Side-chain changes in a minibinder against Mediator subunit 21

The surface covered by the binder was a long, largely hydrophobic strip formed by two helical stretches of the target. Leucines, valines and alanines lined it, with a histidine among them and charged residues along the way. The target is annotated as Mediator of RNA polymerase II transcription subunit 21 from unclassified Variovorax, and its sequence may represent a single domain.

Target sequence: MTASKSTPTTTPPPLEQALTQTQDVQQRLNSGAQELFVVSEVLKQEIPPEARTSDVAQALEKHEALEEKVQECADDLEDVTRALAQEVSKRRKLEKRLDEVELARPESESMND

The starting design was a 74-residue minibinder with two helices: MDIRRLIEPLAELESLLAEDALLLIVLLRGSGGGGGDRVRRAIERVLEYFEDVRKSTIRILKELEEEEEEDDHD

Structure prediction before any mutation:
């Protein structure tokens, strides 16, 4: 009984698939950056200024520096995503032009098959 | 912006996030705060996001490079 013989799978073009995956990765990174910001606010509420010894103050400063680096990386990934989207657009325009050229091919030069 | 340039910064951030998680967990245990578990879970989720981001970025780059060299004879 061969009931589950697989059918051919239709996949999107590799560049468009990469764009979609990158957009998902960007959303996850942005969510992470937002969570770090929330953590920073919770830390400031949980640790009153009088409890912020030199060690605590240093830890909070390191967290804020990391928060900034994460945000910078998220911004850089957003730029990458935008550039990838532009490449997808360029490829779609080129493929459209190629299709137009092939549709305009003279019939007298078609294959001898 | 070249996606390749994000690989090393993402790996560095992943390491820094792990150090941050350890430091904050120790700090909050000393304070006896009720929010420490929530902070730990949030940072662990961020670490998971960054690991996924870094691995996916490398995979995406490799797939784009292979697509450039692929010859379709089917």
């Amino acid at each position: 009984m061969t009931a589950s013989k697989s059918t051919p799978t239709t996949t999107p073009p590799p560049l468009e698939q990469a764009l979609t995956q990158t957009q998902d990765v960007q959303q996850r990174l942005n969510s992470g950056a937002q969570e770090l910001f929330v953590v920073s606010e919770v830390l400031k509420q949980e640790i009153p200024p009088e409890a912020r010894t030199s060690d605590v103050a240093q830890a909070l400063e390191k967290h804020e520096a990391l928060e900034e680096k994460v945000q910078e990386c998220a911004d850089d990934l957003e730029d990458v995503t935008r550039a990838l989207a532009q490449e997808v657009s360029k490829r779609r325009k080129l493929e459209k032009r190629l299709d137009e050229v092939e549709l305009a091919r003279p019939e007298s030069e078609s294959m001898n098959d | 912006m070249d996606i390749r340039r994000l690989i090393e910064p993402l790996a560095e951030l992943e390491s820094l996030l792990a150090e941050d998680a350890l430091l904050l967990i120790v700090l909050l245990r000393g304070s006896g705060g009720g929010g420490g578990d929530r902070v730990r879970r949030a940072i662990e989720r961020v670490l998971e996001y960054f690991e996924d981001v870094r691995k996916s970025t490398i995979r995406i780059l490799k797939e784009l490079e292979e697509e450039e060299e692929e010859d379709d004879h089917d």

All structures and binding effects described here were computed, and none was measured. Target residues are always labelled as such, and all other residues belong to the binder. Each variant was made from, and compared with, the best design up to that point, called the baseline.

1. Variant D37K with R45S had much lower predicted affinity than the starting design. In the second helix, Asp37 had made no steady contact, while Arg45 had formed a salt bridge with target Glu35. Serine is too short and uncharged to reproduce that bridge, but the variant could not be placed reliably on the target, and neither mutation could be blamed alone.

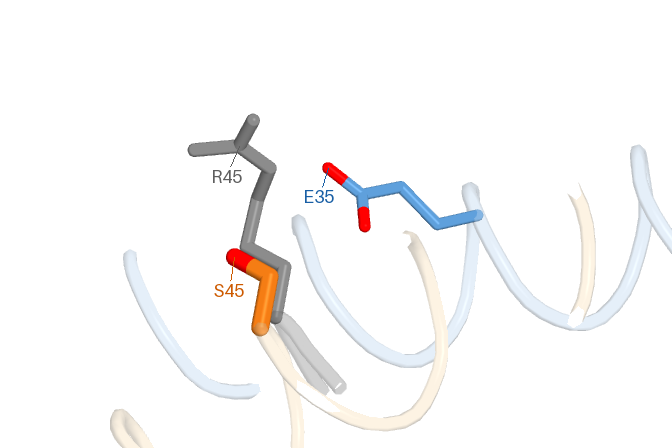
R45S beside target Glu35, with the variant laid onto the earlier pose and the old side chain in gray, the new one in orange and the target residue in blue. Only one of the repeated predictions is pictured each time, with dashes for its possible hydrogen bonds; the text goes by what most predictions agree on, which may be fewer bonds.

2. Computed affinity following L16T, L24F and Y49F turned out far lower. In the first helix, Leu16 had rested against target Leu66, and Leu24 against target Leu43 and His63. In the second, Tyr49 had covered target Ser31 and Gly32. No dependable complex emerged, so lost hydrophobic surface at 16, crowding at 24 and the missing hydroxyl at 49 all remained possible causes.

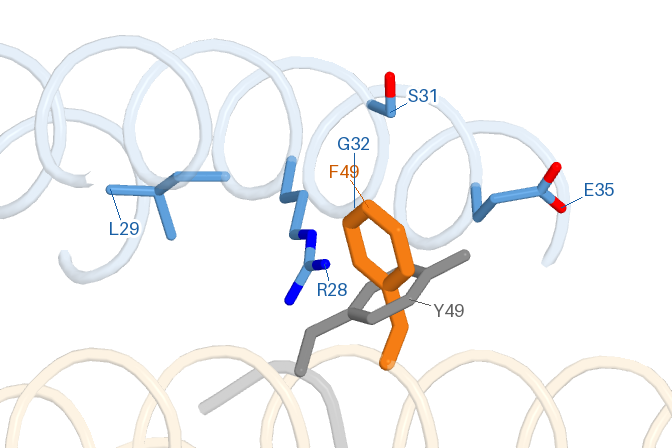
Y49F among target Arg28, Leu29, Ser31, Gly32 and Glu35.

3. Versus the baseline, the variant with L23V, V26F, S56T and E67Q was predicted to be the stronger binder, and it became the new baseline. In the second helix, Ser56 had only grazed target Val25, whereas Thr56, with its extra methyl group, packed against target Gln21 and Val25. Gln67 still touched target Pro14 but gave up the salt bridge to target Arg91. In the first helix, Val23 kept little of the leucine's contact with target Ala59, and position 26 still had no steady partner. Thr56 was a plausible source of the gain, though it was never tested alone.

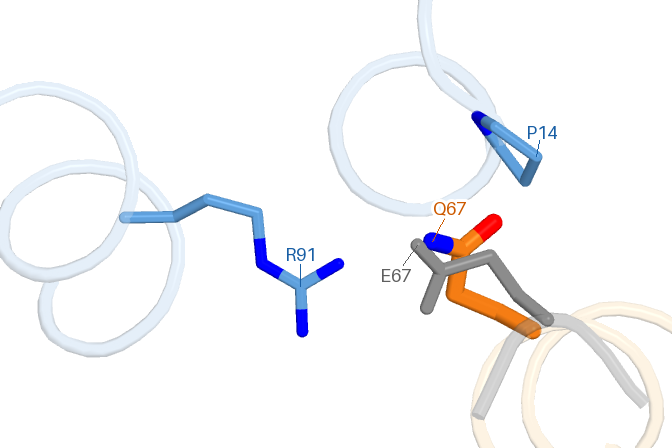
E67Q with target Pro14 and Arg91.

4. V53N, applied to this baseline, yielded a tighter binder in the model and was carried forward. Like the valine, Asn53 packed against target Val25 from the second helix, but it also hydrogen-bonded to that residue's backbone and to target Arg28. Thr56 gained a hydrogen bond to the same arginine. This network apparently outweighed the loss of the Asp52 salt bridge to target Arg28 and the Leu17 contact with target Leu36. A polar side chain can suit an interface when it finds partners there.

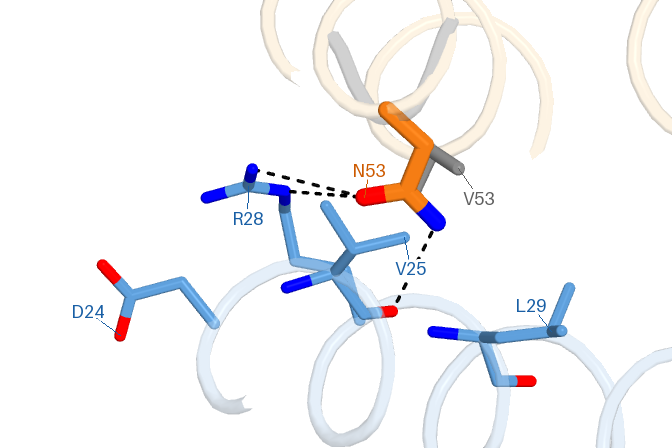
V53N with target Asp24, Val25, Arg28 and Leu29.

5. In silico, the affinity of the variant with D2A, L24F and N53M declined sharply. Asp2, in the opening loop, had only brushed target Val80, while Leu24 had sat against target Leu43 and His63. Methionine could not replace the hydrogen bonds of Asn53, and phenylalanine may again have been too bulky at 24. Without a trustworthy bound structure, both explanations stayed tentative.

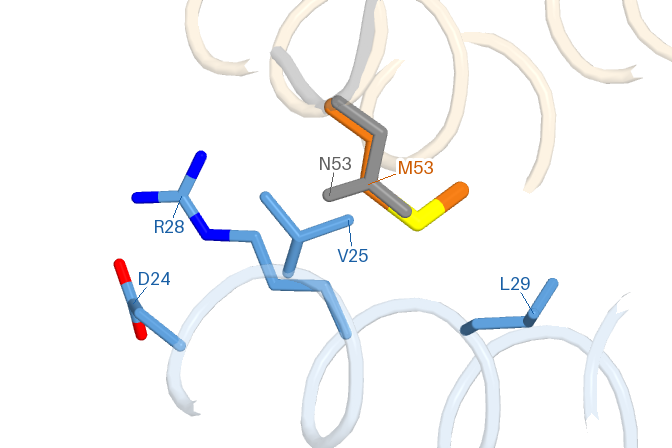
N53M with target Asp24, Val25, Arg28 and Leu29.

6. Variant E12G with D20E had far lower modelled affinity than the baseline. In the first helix, Glu12 had hardly reached target Lys69, but Asp20 had hydrogen-bonded to target His63 and packed against it and target Leu66. The variant found no convincing placement. Glutamate's extra carbon may have misaligned the hydrogen bond, or glycine may have destabilized the helix.

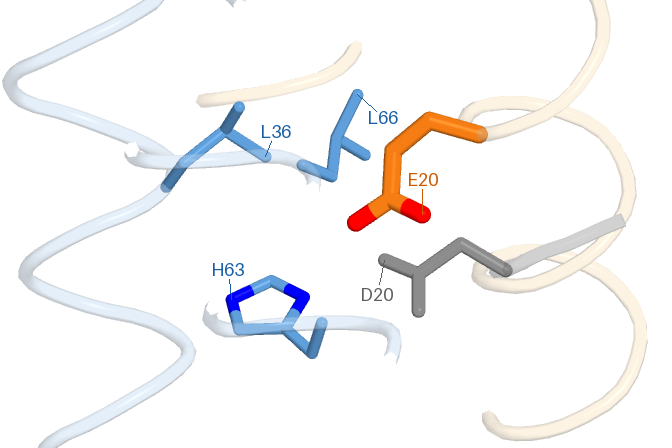
D20E laid onto the earlier pose, with target Leu36, His63 and Leu66.

7. Predicted affinity following R45M was essentially unchanged, so the baseline kept Arg45. Methionine replaced the salt bridge to target Glu35 with packing against the same residue. Elsewhere, Leu6, Leu10 and Leu17 gained contacts, while Leu16 and Leu28 lost some. The charge at 45 therefore seemed dispensable, at least when a long side chain remained.

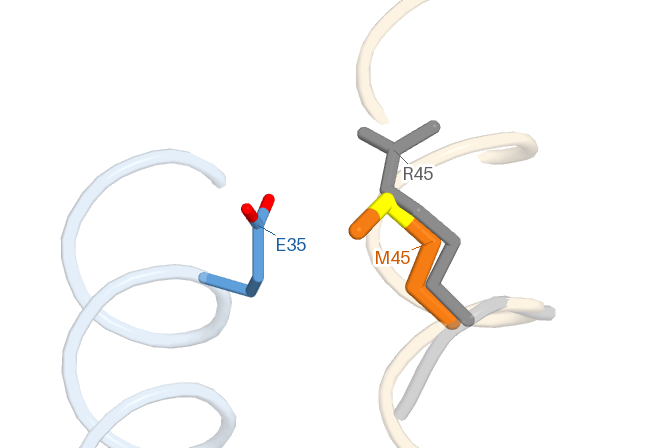
R45M beside target Glu35.

8. Versus the baseline, the L17F variant was expected to be much the weaker binder. Leu17 had packed against target Leu66 from the middle of the first helix, and with phenylalanine no reliable binding mode appeared. Both side chains are hydrophobic, so the size and rigidity of the ring were the likely problem.

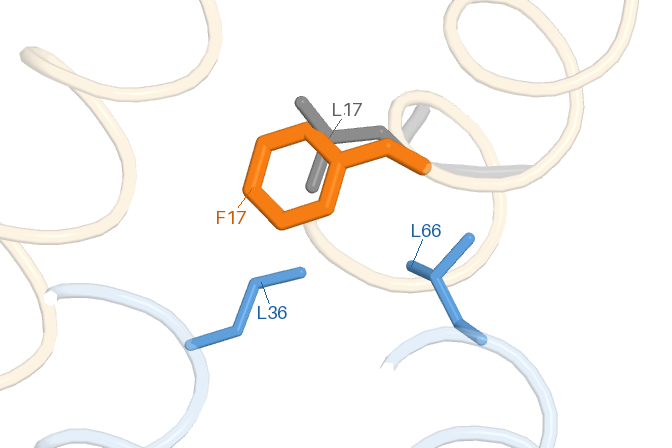
L17F with target Leu36 and Leu66.

9. R38F, F50Y and Q67K, applied to the second helix, yielded a far looser binder in the prediction. Phe38 packed against target Val38 and Val42, which the arginine had only skimmed. Lys67 lost a faint contact with target Pro14, Asn53 gained packing against target Arg28, and Leu28 lost touch with target Glu46. Tyr50 kept the phenylalanine's partners, target Leu29 and Val70. These contacts did not explain so large a drop, although burying a hydroxyl among hydrophobic residues could have been costly.

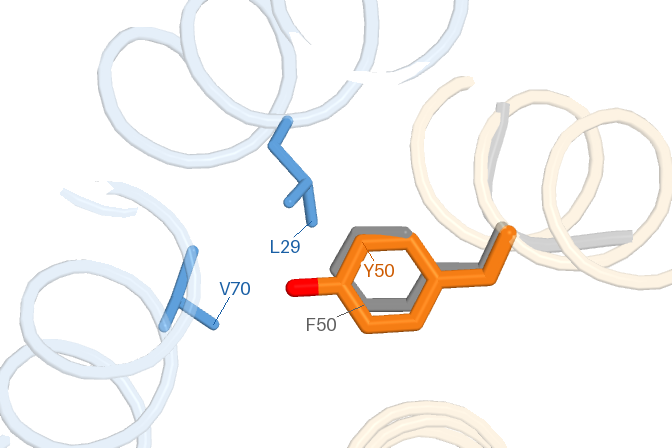
F50Y with target Leu29 and Val70.

10. In silico, the V39S variant's affinity fell steeply relative to the baseline. The binder's Val39, early in the second helix, had nestled against the target's Val39 and Val42. With serine, the complex could not be modelled with confidence, suggesting that this patch needed a nonpolar partner.

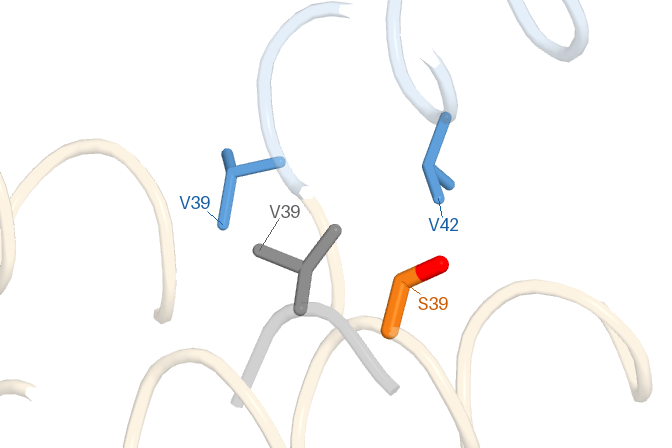
V39S laid onto the earlier pose, with target Val39 and Val42.

11. The variant with E12G, D52E and N53V had much lower computed affinity. Glu12 had lightly touched target Lys69, and Asp52 had leaned against target Arg28. Returning to valine at 53 removed the amide that bonded to target Val25 and Arg28. Earlier designs had bound in the model with Val53, whereas this one had no credible placement, so the glycine or Glu52 probably contributed.

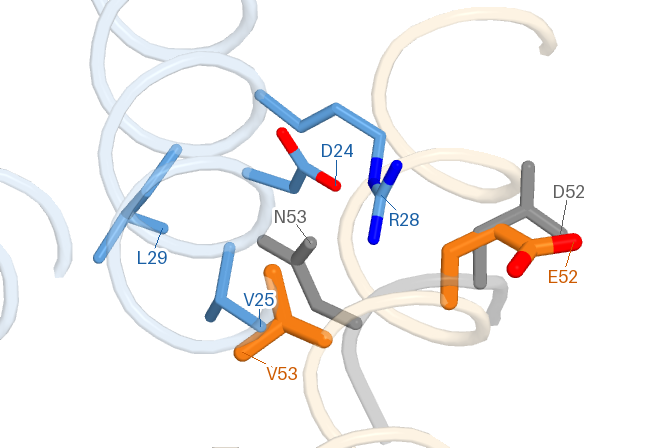
N53V and D52E laid onto the earlier pose, with target Asp24, Val25, Arg28 and Leu29.

12. Modelled affinity following L6W turned out far lower. Leu6, near the start of the first helix, had met target Leu77. The variant had no well-defined bound position, plausibly because tryptophan's large indole could not fit where two leucines had packed.

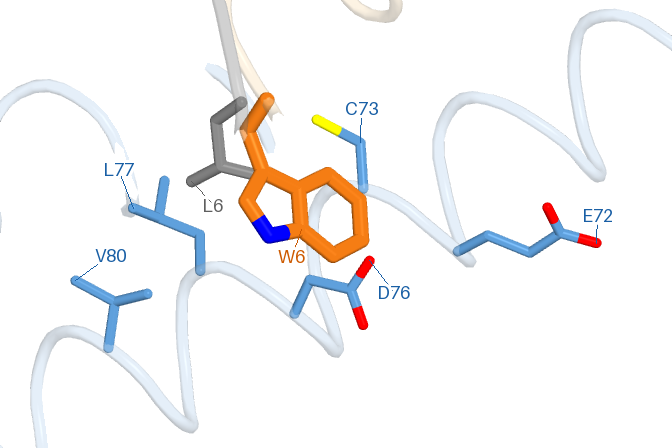
L6W laid onto the earlier pose, with target Glu72, Cys73, Asp76, Leu77 and Val80.

13. Versus the baseline, the variant with G30K and D52R was predicted to bind more strongly, and both mutations were kept. At the end of the first helix, Lys30 reached target Val56, where glycine had made no steady contact. Lysine also favors a helix more than glycine does. Arg52 packed against target Arg28 as aspartate had, despite the like charges. The new contact pointed toward Lys30, but the two effects were not separated.

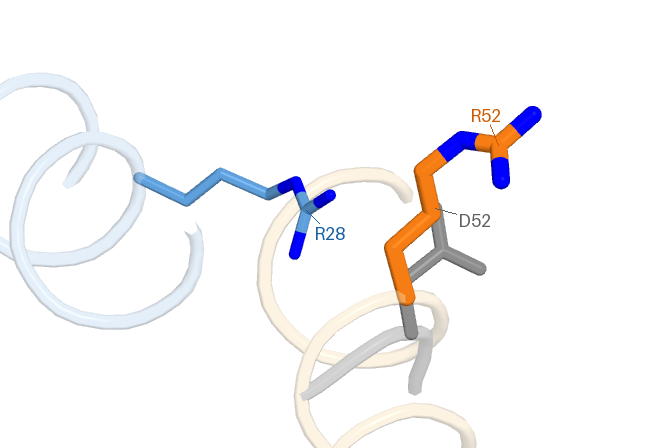
D52R beside target Arg28.

14. F26Y and L28Y, applied to the first helix, yielded a looser binder in the model. Phe26 by now lay against target Asp55, Val56 and Ala59, and Tyr26 retained only the alanine. Tyr28 kept the leucine's contact with target Leu43. Farther away, Leu6 traded target Leu77 for target Thr22, Ile3 gained target Leu15 and Ala18, and Leu13 and Leu16 lost contacts. Together, the tyrosines may have shifted the whole helix.

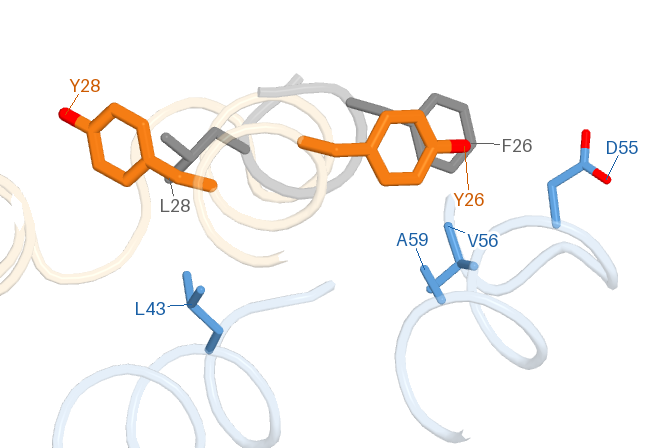
F26Y and L28Y with target Leu43, Asp55, Val56 and Ala59.

15. In silico, the I43L variant's affinity improved, making it the baseline. Both isoleucine and leucine packed against target Val39 from the second helix, so the contacts did not explain the gain. Leucine's different branching or its greater preference for helices may have helped.

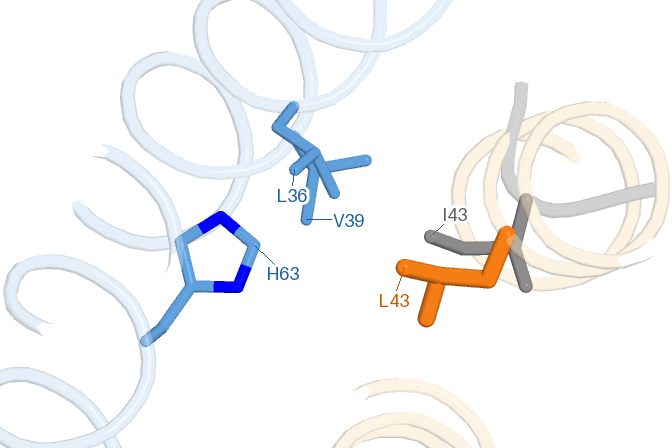
I43L with target Leu36, Val39 and His63.

16. The variant with T57L, R59N and E63I had higher predicted affinity and replaced the baseline. All three original residues, late in the second helix, had made only glancing contacts. Leu57 now packed against target Val25, and Ile63 against target Pro14 and Ala18, where glutamate had brushed target Gln17 and Gln21. Asn59 stayed at the fringe of target Gln21. Leu10, Leu17 and Ala42 gained contacts, while Leu6 and Leu13 lost some and Glu12 lost a salt bridge to target Lys69. Added hydrophobic coverage was the likeliest explanation, though no single mutation could be credited.

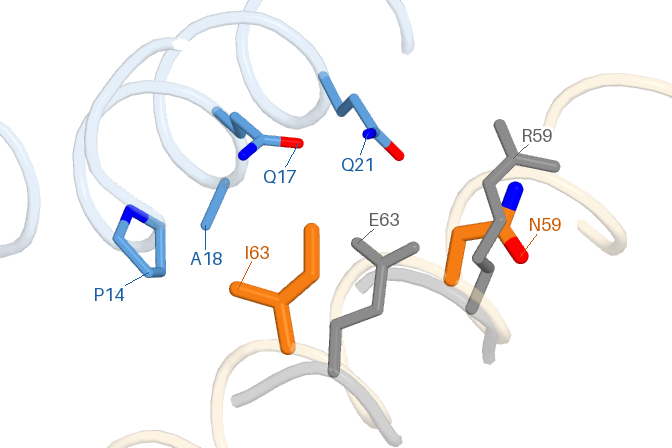
E63I and R59N with target Pro14, Gln17, Ala18 and Gln21.

Variant 16 was the best design overall, with predicted binding far stronger than at the start. It carried L23V, V26F, G30K, I43L, D52R, V53N, S56T, T57L, R59N, E63I and E67Q.

Final sequence: MDIRRLIEPLAELESLLAEDALVLIFLLRKSGGGGGDRVRRALERVLEYFERNRKTLINILKILEEQEEEDDHD

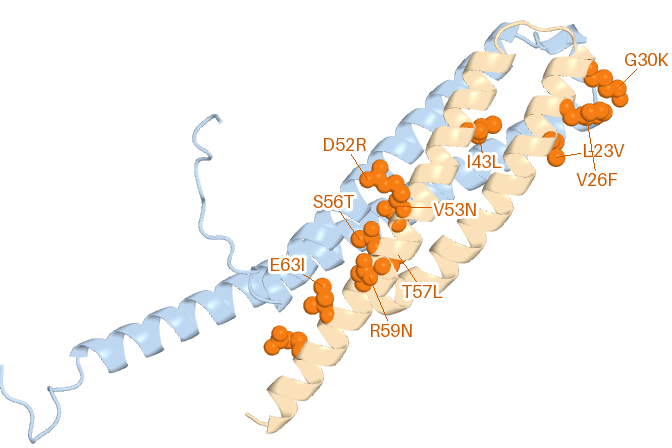
The final complex, with the target in pale blue, the binder in pale orange and the side chains that differ from the start as orange spheres.

Against this target, the predictions favored a mostly aliphatic face on both binder helices. On the first, leucines at 6, 10, 13, 16, 17, 24, 27 and 28 followed the hydrophobic strip. On the second, Val39, Leu43, Val46, Tyr49 and Phe50 covered the region from target Arg28 to target Val42, and Leu57, Ile60, Ile63 and Leu64 extended the coverage toward target Pro14. Polar residues were favored where they had partners: Asp20 with target His63, Asn53 with the backbone of target Val25, and both Asn53 and Thr56 with target Arg28. Position 45 accepted either arginine or methionine.

The predictions argued against aromatic rings at 6 and 17 and against serine at 39. Less certainly, because these changes came with others, they disfavored glycine at 12, glutamate at 20, phenylalanine at 24, tyrosine at 26, 28 or 50, and the loss of asparagine at 53.